# Side-chain changes in a nanobody against a GFA family protein

The target was a GFA family protein from Alphaproteobacteria, possibly a single domain of it.

Target sequence: MSELQLDGGCLCGAVRFECRSKVLNAYKCHCRECQQSSGGGFMGVMWVHDRGFRFVKGEPKFHMSVPSAGRELHRGFCADCGATVIVRNTAAKGLLFIVPSALDDPSVFAPRMEIWTGRAYGWDLIDATTPTFEGQPSDQEMLSFATF

Starting nanobody, numbered sequentially along the chain: QVQLQESGGGLVAAGGSLRLSCAASGNTSNLNSMGWYRQAPGKERELVASINSLRYPRYADSVKGRFTISRDNAKNTVYLAMASLKPEDTAVYYCAAVVLDVDGGKLTILDVYEYWGQGTQVTVSS

The two are predicted to dock like this:
């Protein structure tokens, strides 16, 4: 997989980033936290190399949650407009999660998995051609869909 | 160290079929994806098909509907069933495998290793 230029930012332009990385994984997450924080039926997630990413204007504010023991998720959003741009998982060193709606070209987002589909609302269509998981896949299952 | 042993290449008439096999041996405990790439003269090596440890396949658009990849995890062997072969499928086909070295079952990648076979020629006559 070739490296891509994955630049983006928040809705209002106060937070901007540049990223040069392969897309290491991509999925839709339908868990309740992703529904609430995105305002939709799911949050899209793309894995990139953390070392390929930098903020070039502003910085997000972070909200921390602990969905499992010993793991912290830090969701980065613009304090001015509320748009989520990144997520950091402290158990996934070297990886950074980009929310594809923050990309200047979100059409590069190509989900390989849909996870937490057991929480999907009836109005939220699941792509039957994409591998689905009712709950949280194991780390090994997540890595089976990753490319490095 | 992983070694890949390919077999099944050869000469076949257009419209014909071939089945490629690739067995992985050595330290296969963290074997992730396996797959097939091909390289025609004067062209870059390109993905043909890959299959992950959960047996989910991916295909190049040019082979969808004609090629089927499958995997026997007990034997660490990947297969490529090629049907409706065209002269454009002529290439050296390489088996590839990816091994991930992860930290104690965490989602922290220490190293990624790629292993390649020596290649097997597939020639499709018109």
């Amino acid at each position: 997989m070739s490296e891509l230029q994955l630049d983006g930012g928040c809705l209002c332009g106060a937070v901007r980033f540049e990223c040069r990385s392969k897309v290491l994984n991509a999925y839709k997450c339908h868990c309740r936290e992703c529904q609430q924080s995105s305002g939709g039926g799911f949050m899209g997630v793309m894995w990139v190399h953390d070392r390929g990413f930098r903020f070039v204007k502003g910085e997000p504010k972070f909200h921390m949650s602990v969905p499992s023991a010993g793991r912290e998720l830090h969701r980065g959003f613009c304090a001015d407009c509320g748009a989520t741009v990144i997520v950091r998982n402290t158990a996934a060193k070297g990886l950074l999660f980009i929310v594809p709606s923050a990309l200047d070209d979100p059409s590069v987002f190509a989900p390989r998995m849909e996870i937490w589909t057991g929480r999907a609302y009836g109005w939220d269509l699941i792509d039957a051609t994409t591998p689905t998981f009712e709950g949280q896949p194991s780390d090994q299952e997540m890595l089976s869909f990753a490319t490095f | 160290q992983v070694q890949l042993q390919e077999s099944g290449g050869g000469l076949v008439a257009a419209g014909g079929s071939l089945r490629l096999s690739c067995a992985a041996s050595g330290n296969t405990s963290n074997l992730n994806s396996m797959g097939w790439y091909r390289q025609a003269p004067g062209k870059e090596r390109e993905l043909v098909a890959s299959i992950n440890s959960l047996r989910y396949p991916r295909y190049a658009d040019s082979v969808k509907g004609r090629f089927t990849i499958s995997r026997d995890n007990a034997k660490n062997t990947v297969y490529l069933a090629m049907a409706s072969l065209k002269p454009e499928d002529t290439a050296v086909y390489y088996c590839a495998a990816v091994v991930l070295d992860v930290d104690g079952g965490k989602l922290t990648i220490l190293d990624v290793y790629e292993y390649w076979g020596q290649g097997t020629q597939v020639t499709v006559s018109s």

All structures and binding effects here came from computation, not measurement.

## Asn32Tyr and Asn52Tyr

The binder's Asn32 (CDR1) hydrogen-bonded to the backbone of target Leu143, while its Asn52 (CDR2) lay against target Ser144 and bonded to that backbone. When introduced together, Asn32Tyr and Asn52Tyr severely impaired predicted binding relative to the template, meaning the best design so far.

The candidate could not be placed reliably on the target and was dropped. Two aromatic rings were probably too bulky this close to the target's helix, though either could have been responsible.

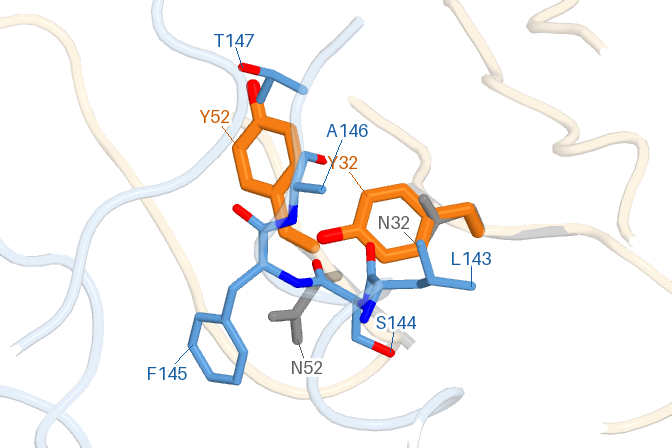
Asn32Tyr and Asn52Tyr laid onto the earlier pose near target Leu143 to Thr147, with old side chains gray, new ones orange and target residues blue. In every panel, a dashed line is a polar contact in that particular model; some don't hold up in repeat predictions, and the text doesn't count them.

## Lys106Asp

Lys106, in the binder's CDR3, only grazed target Ala91 and Asp139. The prediction placed Lys106Asp above the template, and this candidate took over that role.

Asp106 merely brushed Ala91, but the binder shifted. Its Val98 gained target Thr147, Ile109 reached target Trp47, and Glu114 bonded to the backbone of target Met1. It gave up contacts with target Phe148, Ala92 and the Ala91 backbone. Residue 106's own contacts did not explain the gain, which may have come from the new seating.

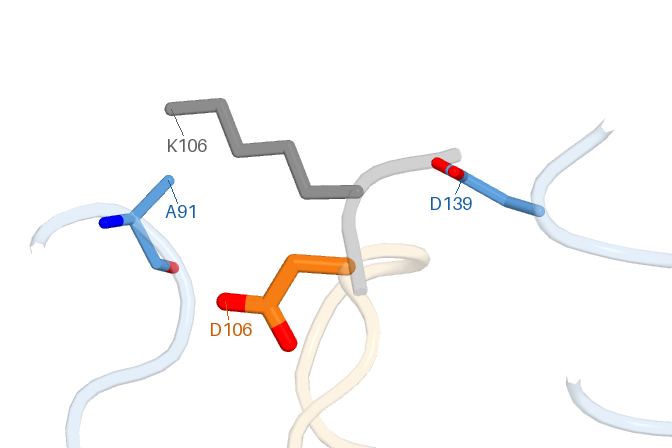
Lys106Asp beside target Ala91 and Asp139.

## Asn32Thr

The binder's Asn32 still bonded to the backbone of target Leu143. With Asn32Thr, the complex was expected to form about as readily, so the template stayed.

Thr32 bonded to the backbone of target Ala146 instead. Elsewhere, binder Leu107 regained target Ala92 and binder Val98 lost target Thr147. A small polar residue apparently fitted here without needing the original bond.

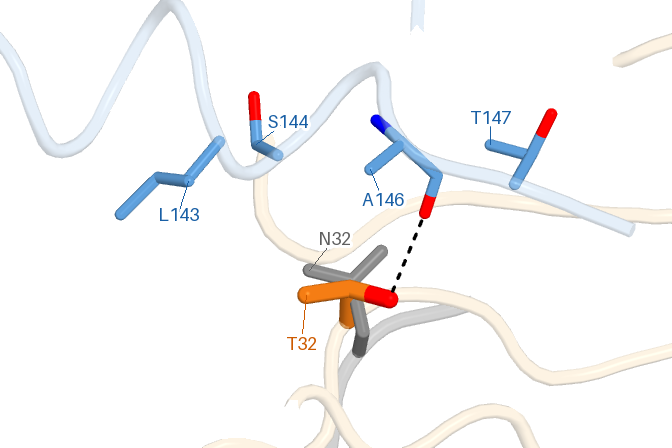
Asn32Thr near target Leu143, Ser144, Ala146 and Thr147.

## Val98Ser and Ile109Tyr

In the binder's CDR3, Val98 rested on target Thr147, and Ile109 sat against a hydrophobic patch of target Leu24, Trp47 and Leu143. Against the template, Val98Ser with Ile109Tyr lost heavily on predicted binding.

No trustworthy pose emerged, and neither change was kept. Serine removed nonpolar surface and tyrosine may have crowded the patch, but their effects could not be separated.

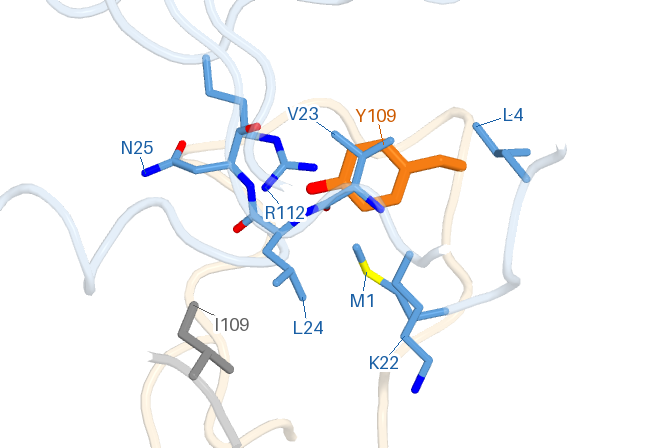
Ile109Tyr laid onto the earlier pose, near target Met1, Lys22, Leu24 and Arg112.

## Thr108Asn and Asp111Glu

The binder's Thr108 bonded to the backbone of target Lys93 and touched Gly94 in the same loop. Asp111, also in CDR3, had no consistent partner. Once the binder acquired Thr108Asn and Asp111Glu, the modelled complex was more stable, and both entered the template alongside Asp106.

Asn108 lay against target Ala92 and bonded to the Gly94 backbone, while Glu111 formed a salt bridge with target Arg51. Longer side chains plausibly reached better partners, although this candidate alone could not divide the credit.

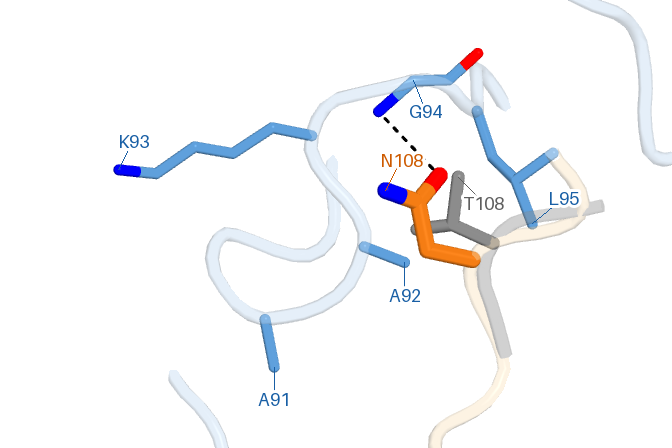
Thr108Asn beside the target stretch from Ala91 to Leu95.

## Val98Ala and Leu107Tyr

The binder's Val98 now contacted Phe148, the target's last residue, and its Leu107 nestled against target Trp47, Asp139 and Leu143. Introducing Val98Ala and Leu107Tyr greatly impaired predicted binding, and the pair was discarded.

Tyr107 kept leucine's partners, added target Ala92 and Met142, and hydrogen-bonded to Asp139. Ala98, however, lost steady contact, binder Ile109 left target Leu24, and binder Val112 left target Thr147. The tyrosine's extra contacts apparently could not offset those losses.

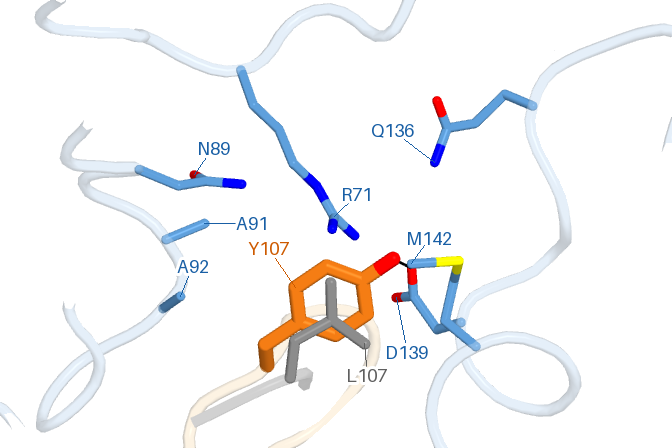
Leu107Tyr among target Arg71, Asn89, Ala92, Asp139 and Met142.

## Asn32Thr and Ser33Ala

In the binder's CDR1, Asn32 bonded to the backbone of target Leu143 and Ser33 touched target Phe148. The prediction put Asn32Thr with Ser33Ala roughly level with the template, which was retained.

Thr32 only skimmed target Leu143, Ser144 and Thr147, and Ala33 made no lasting contact. Both original interactions therefore seemed dispensable.

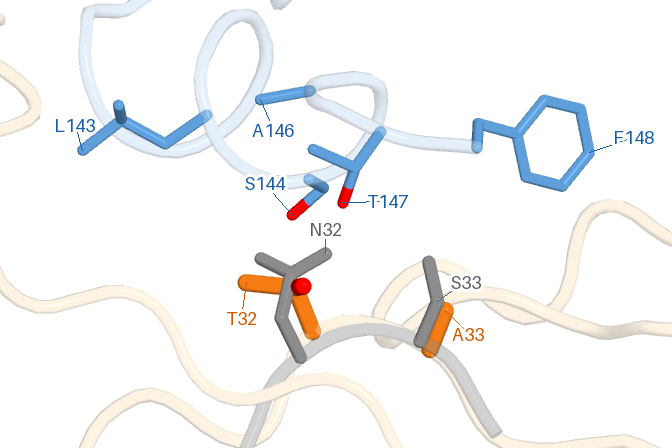
Asn32Thr and Ser33Ala near target Leu143, Ser144, Thr147 and Phe148.

## Leu107Tyr

The binder's Leu107 contacted target Trp47, Asp139 and Leu143. With Leu107Tyr alone, the complex was predicted to form about as readily as before, and leucine stayed.

The tyrosine kept those partners, added target Ala92 and Leu95, and hydrogen-bonded to target Asn89. A ring evidently fitted, but more contacts brought no advantage. This also pointed to Val98Ala as the costly half of the earlier pair, at least alongside tyrosine.

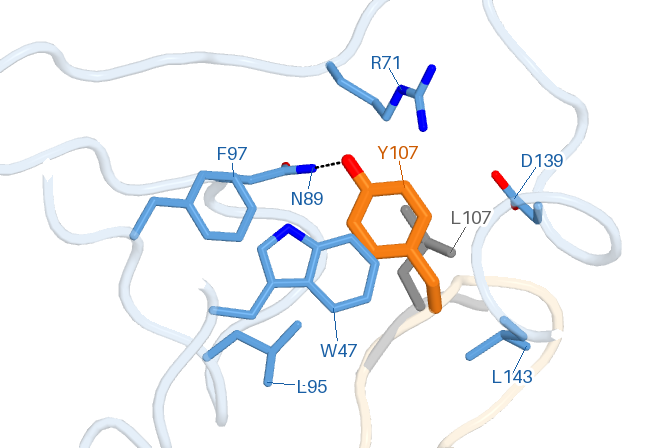
Leu107Tyr among target Trp47, Asn89, Leu95, Asp139 and Leu143.

## Leu107Tyr and Ile109Leu

The binder's Leu107 and Ile109 shared target Trp47 and Leu143, with Leu107 also touching target Asp139 and Ile109 target Leu24. Against the template, Leu107Tyr with Ile109Leu lost on predicted binding and was set aside.

Tyr107 remained well surrounded, but Leu109 had no steady partner. The binder moved, picking up target Phe133 while losing hydrogen bonds to target Arg51, Gly94 and Phe148. Since tyrosine alone had been neutral, the likely cause was leucine's different branching, which seemed to fit the patch less well than isoleucine's.

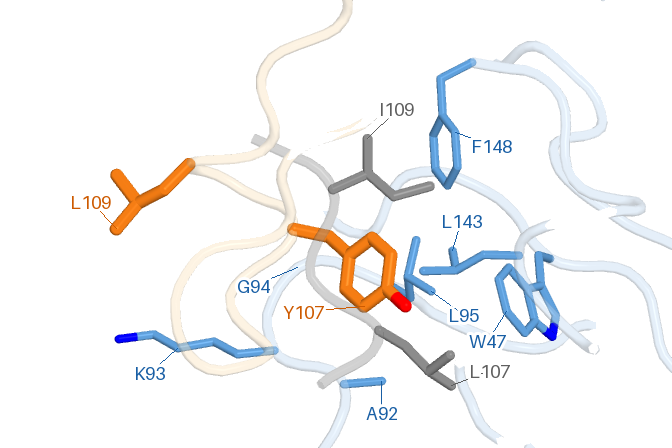
Leu107Tyr and Ile109Leu near target Trp47, Lys93, Leu143 and Phe148, with the old binder laid onto the new pose.

## Val98Ala and Leu110Ile

The binder's Val98 leaned on target Phe148, and the backbone of its Leu110 bonded to target Arg51. After Val98Ala and Leu110Ile, the computed complex was far less stable, so neither was adopted.

Neither new residue held the target. The pose shifted, gaining contacts with target Arg71 and Ala92 but breaking bonds to the backbones of target Gly94 and Phe148. Trimming Val98 was again a suspect, though β-branched isoleucine might also have disturbed the loop.

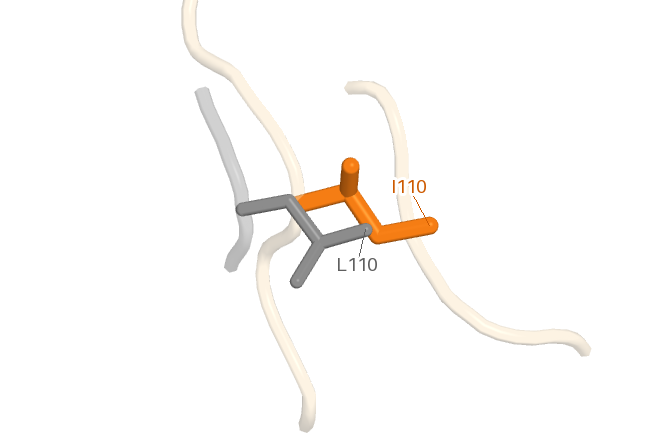
Leu110Ile with the old binder laid onto the new pose and no target residue close enough to draw.

## Glu114Asn

Glu114, late in the binder's CDR3, lay against target Met1 and bonded to its backbone. When introduced, Glu114Asn impaired predicted binding, and glutamate was kept.

Asn114 made only glancing contact with target Met1 and Lys22. Being shorter and uncharged, it was probably a poorer partner for the target's N-terminus.

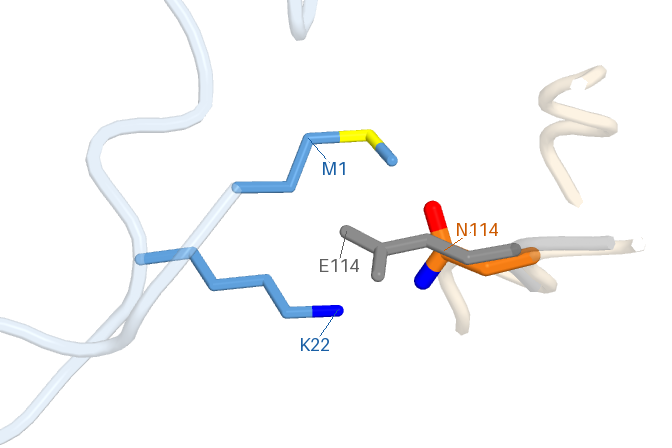
Glu114Asn near target Met1 and Lys22.

## Ser50Thr and Leu107Arg

The binder's Ser50 (CDR2) touched target Phe148, and its Leu107 met target Trp47, Asp139 and Leu143. The prediction placed Ser50Thr with Leu107Arg far below the template, which remained unchanged.

Arg107 formed a salt bridge with Asp139, but traded Leu143 for target Met142 and approached the like-charged target Arg71. Thr50 lost Phe148, as did binder Arg58's hydrogen bond, and contacts with target Met1 and Thr147 fell away. Repulsion at 107 or crowding at 50 could each have outweighed the salt bridge.

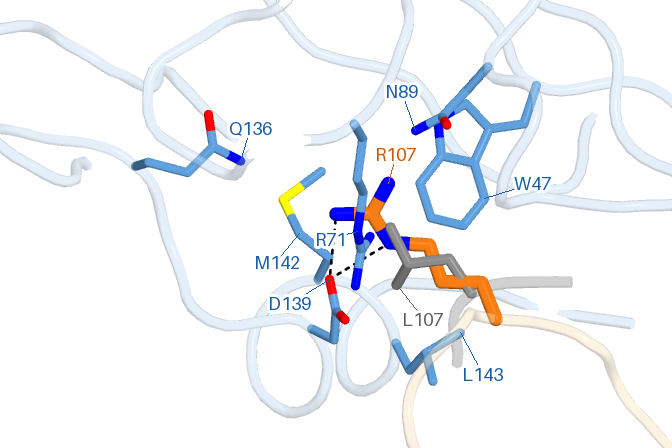
Leu107Arg among target Trp47, Arg71, Asp139, Met142 and Leu143.

## Leu107Ile

The binder's Leu107 bridged target Trp47, on a strand, and the helical Asp139 and Leu143. With Leu107Ile, the complex was expected to form much less readily, and the change was rejected.

Ile107 kept these partners and added target Met142, so its own contacts did not explain the drop. The pose shifted, with more of CDR3 against target Phe148, but binder Arg58 and Asn108 lost their hydrogen bonds and Ile109 left target Leu24. Branching next to the backbone may have reshaped the loop.

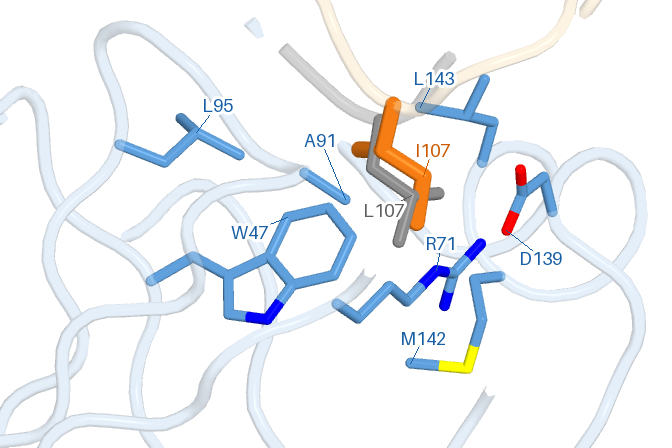
Leu107Ile among target Trp47, Asp139, Met142 and Leu143.

## Leu107Asp

The binder's Leu107 covered target Trp47 and Leu143, next to Asp139. Against the template, Leu107Asp lost by a wide margin on predicted binding and went no further.

Asp107 left that site and only brushed target Ala91 and Lys93, while binder residues 108 to 110 lost their hold on target Gly94, Leu24 and Arg51. A short carboxylate was presumably unwelcome on a nonpolar surface beside another acid.

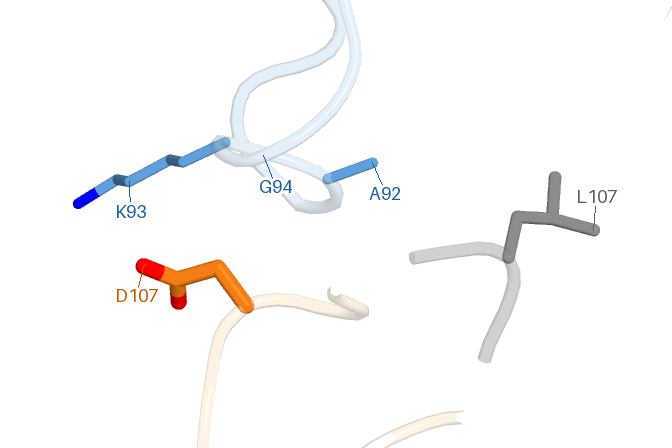
Leu107Asp near target Ala92, Lys93 and Gly94, with the old binder laid onto the new pose.

## Ser50Arg and Ser53Arg

In the binder's CDR2, Ser50 touched target Phe148 and Ser53 hydrogen-bonded to target Ser144. Once the binder acquired Ser50Arg and Ser53Arg, the modelled complex was less stable, so both serines stayed.

Arg50 scarcely reached target Thr147, and Arg53 lay against target Gln140. The binder shifted toward target Ala92 and Lys93, losing Leu24 and its bonds to the target's Gly94 and Phe148. One or both arginines were probably too long for these close contacts.

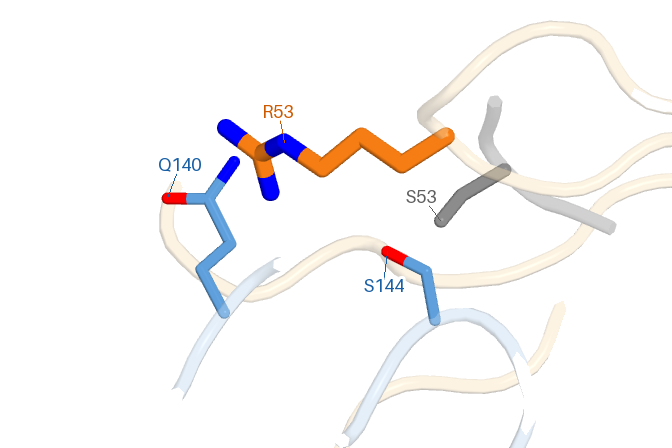
Ser53Arg near target Gln140 and Ser144.

## Asn108Thr

The binder's Asn108 touched target Ala92 and bonded to the backbone of target Gly94. Restoring the original residue through Asn108Thr impaired predicted binding, and asparagine was retained.

Thr108 returned to bonding with the target's Lys93 backbone and resting on Gly94. Because binder Glu111 was still present, this isolated a benefit of asparagine, whose amide apparently suited the loop better.

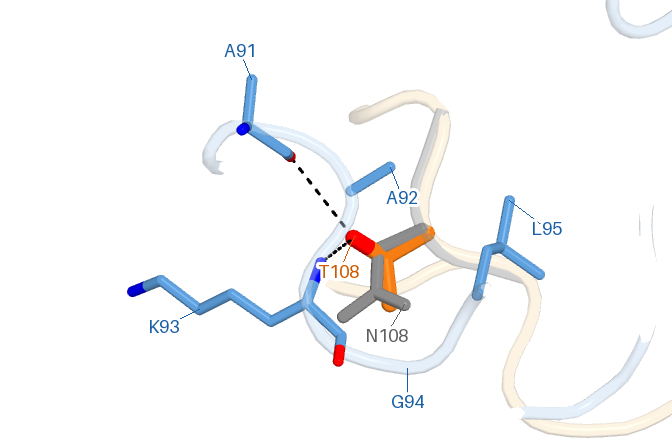
Asn108Thr beside target Ala91 to Leu95.

## Ser33Asn and Leu54Trp

The binder's Ser33 touched target Phe148, and its Leu54 (CDR2) lay along target Glu141 and Ser144. The prediction placed Ser33Asn with Leu54Trp below the template, and neither was carried forward.

Asn33 kept Phe148 and bonded to the backbone of target Thr147, while binder Tyr56 gained a bond to target Thr129. Trp54 kept only Glu141. The bulky indole may have fitted the helix poorly, but the contacts gave no clear explanation.

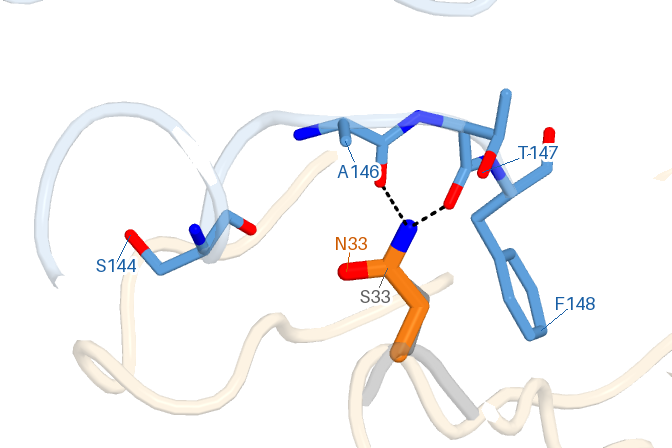
Ser33Asn near target Ser144, Ala146, Thr147 and Phe148.

## Asn32Trp

The binder's Asn32 bonded to the backbone of target Leu143. With Asn32Trp, the complex was predicted to form far less readily, and the template stood.

No dependable pose was found. Threonine had been tolerated here, whereas both candidates with an aromatic residue lost a reliable pose, suggesting a limit on size.

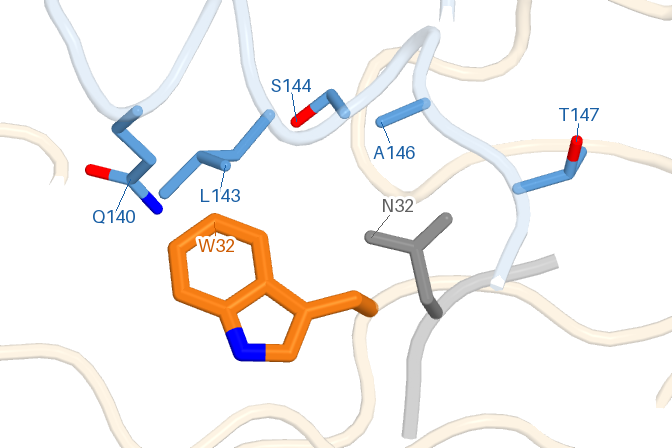
Asn32Trp near target Gln140, Leu143, Ser144, Ala146 and Thr147.

## The overall best design

The best design combined Lys106Asp, Thr108Asn and Asp111Glu. Its predicted binding was far better than the starting nanobody's, with moderate confidence in the modelled interface.

Final sequence: QVQLQESGGGLVAAGGSLRLSCAASGNTSNLNSMGWYRQAPGKERELVASINSLRYPRYADSVKGRFTISRDNAKNTVYLAMASLKPEDTAVYYCAAVVLDVDGGDLNILEVYEYWGQGTQVTVSS

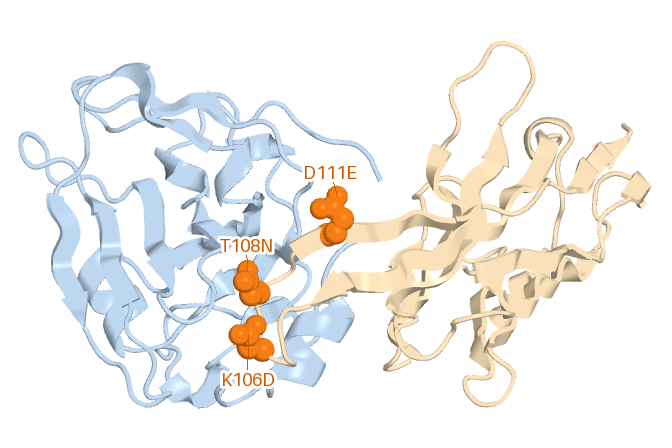
The final complex, with the target pale blue, the binder pale orange and side chains that differ from the start as orange spheres.

## What this target wants from a binder

The predictions favored hydrophobic CDR3 side chains of particular shapes. Binder Leu107 and Ile109 covered target Trp47 and Leu143, with Ile109 also reaching Leu24, while binder Leu100 and Val102 added to the cover on Leu143. Tyrosine was an equal alternative at 107. Target Phe148 was surrounded by binder Ser33, Tyr37, Ser50, Arg58, Ala96 and Val98, and every candidate that shrank Val98 fared much worse, though always with a second change.

Around that core, the predictions favored binder Asp106 over lysine, Asn108 against the target's Gly94 loop, and Glu114 at target Met1. Binder Glu111 paired with target Arg51, but was never tested alone. Along the target's C-terminal helix, the best design kept small polar residues at binder positions 32, 52 and 53.

The predictions argued against bulk at binder position 32 and against isoleucine or aspartate at 107. Paired changes also cast doubt on replacing Ile109 or enlarging residues 50, 52, 53 and 54. Extra contacts alone were a poor guide, since several losing candidates gained some while breaking the hydrogen bonds from binder Arg58 and Asn108 to the target's backbone.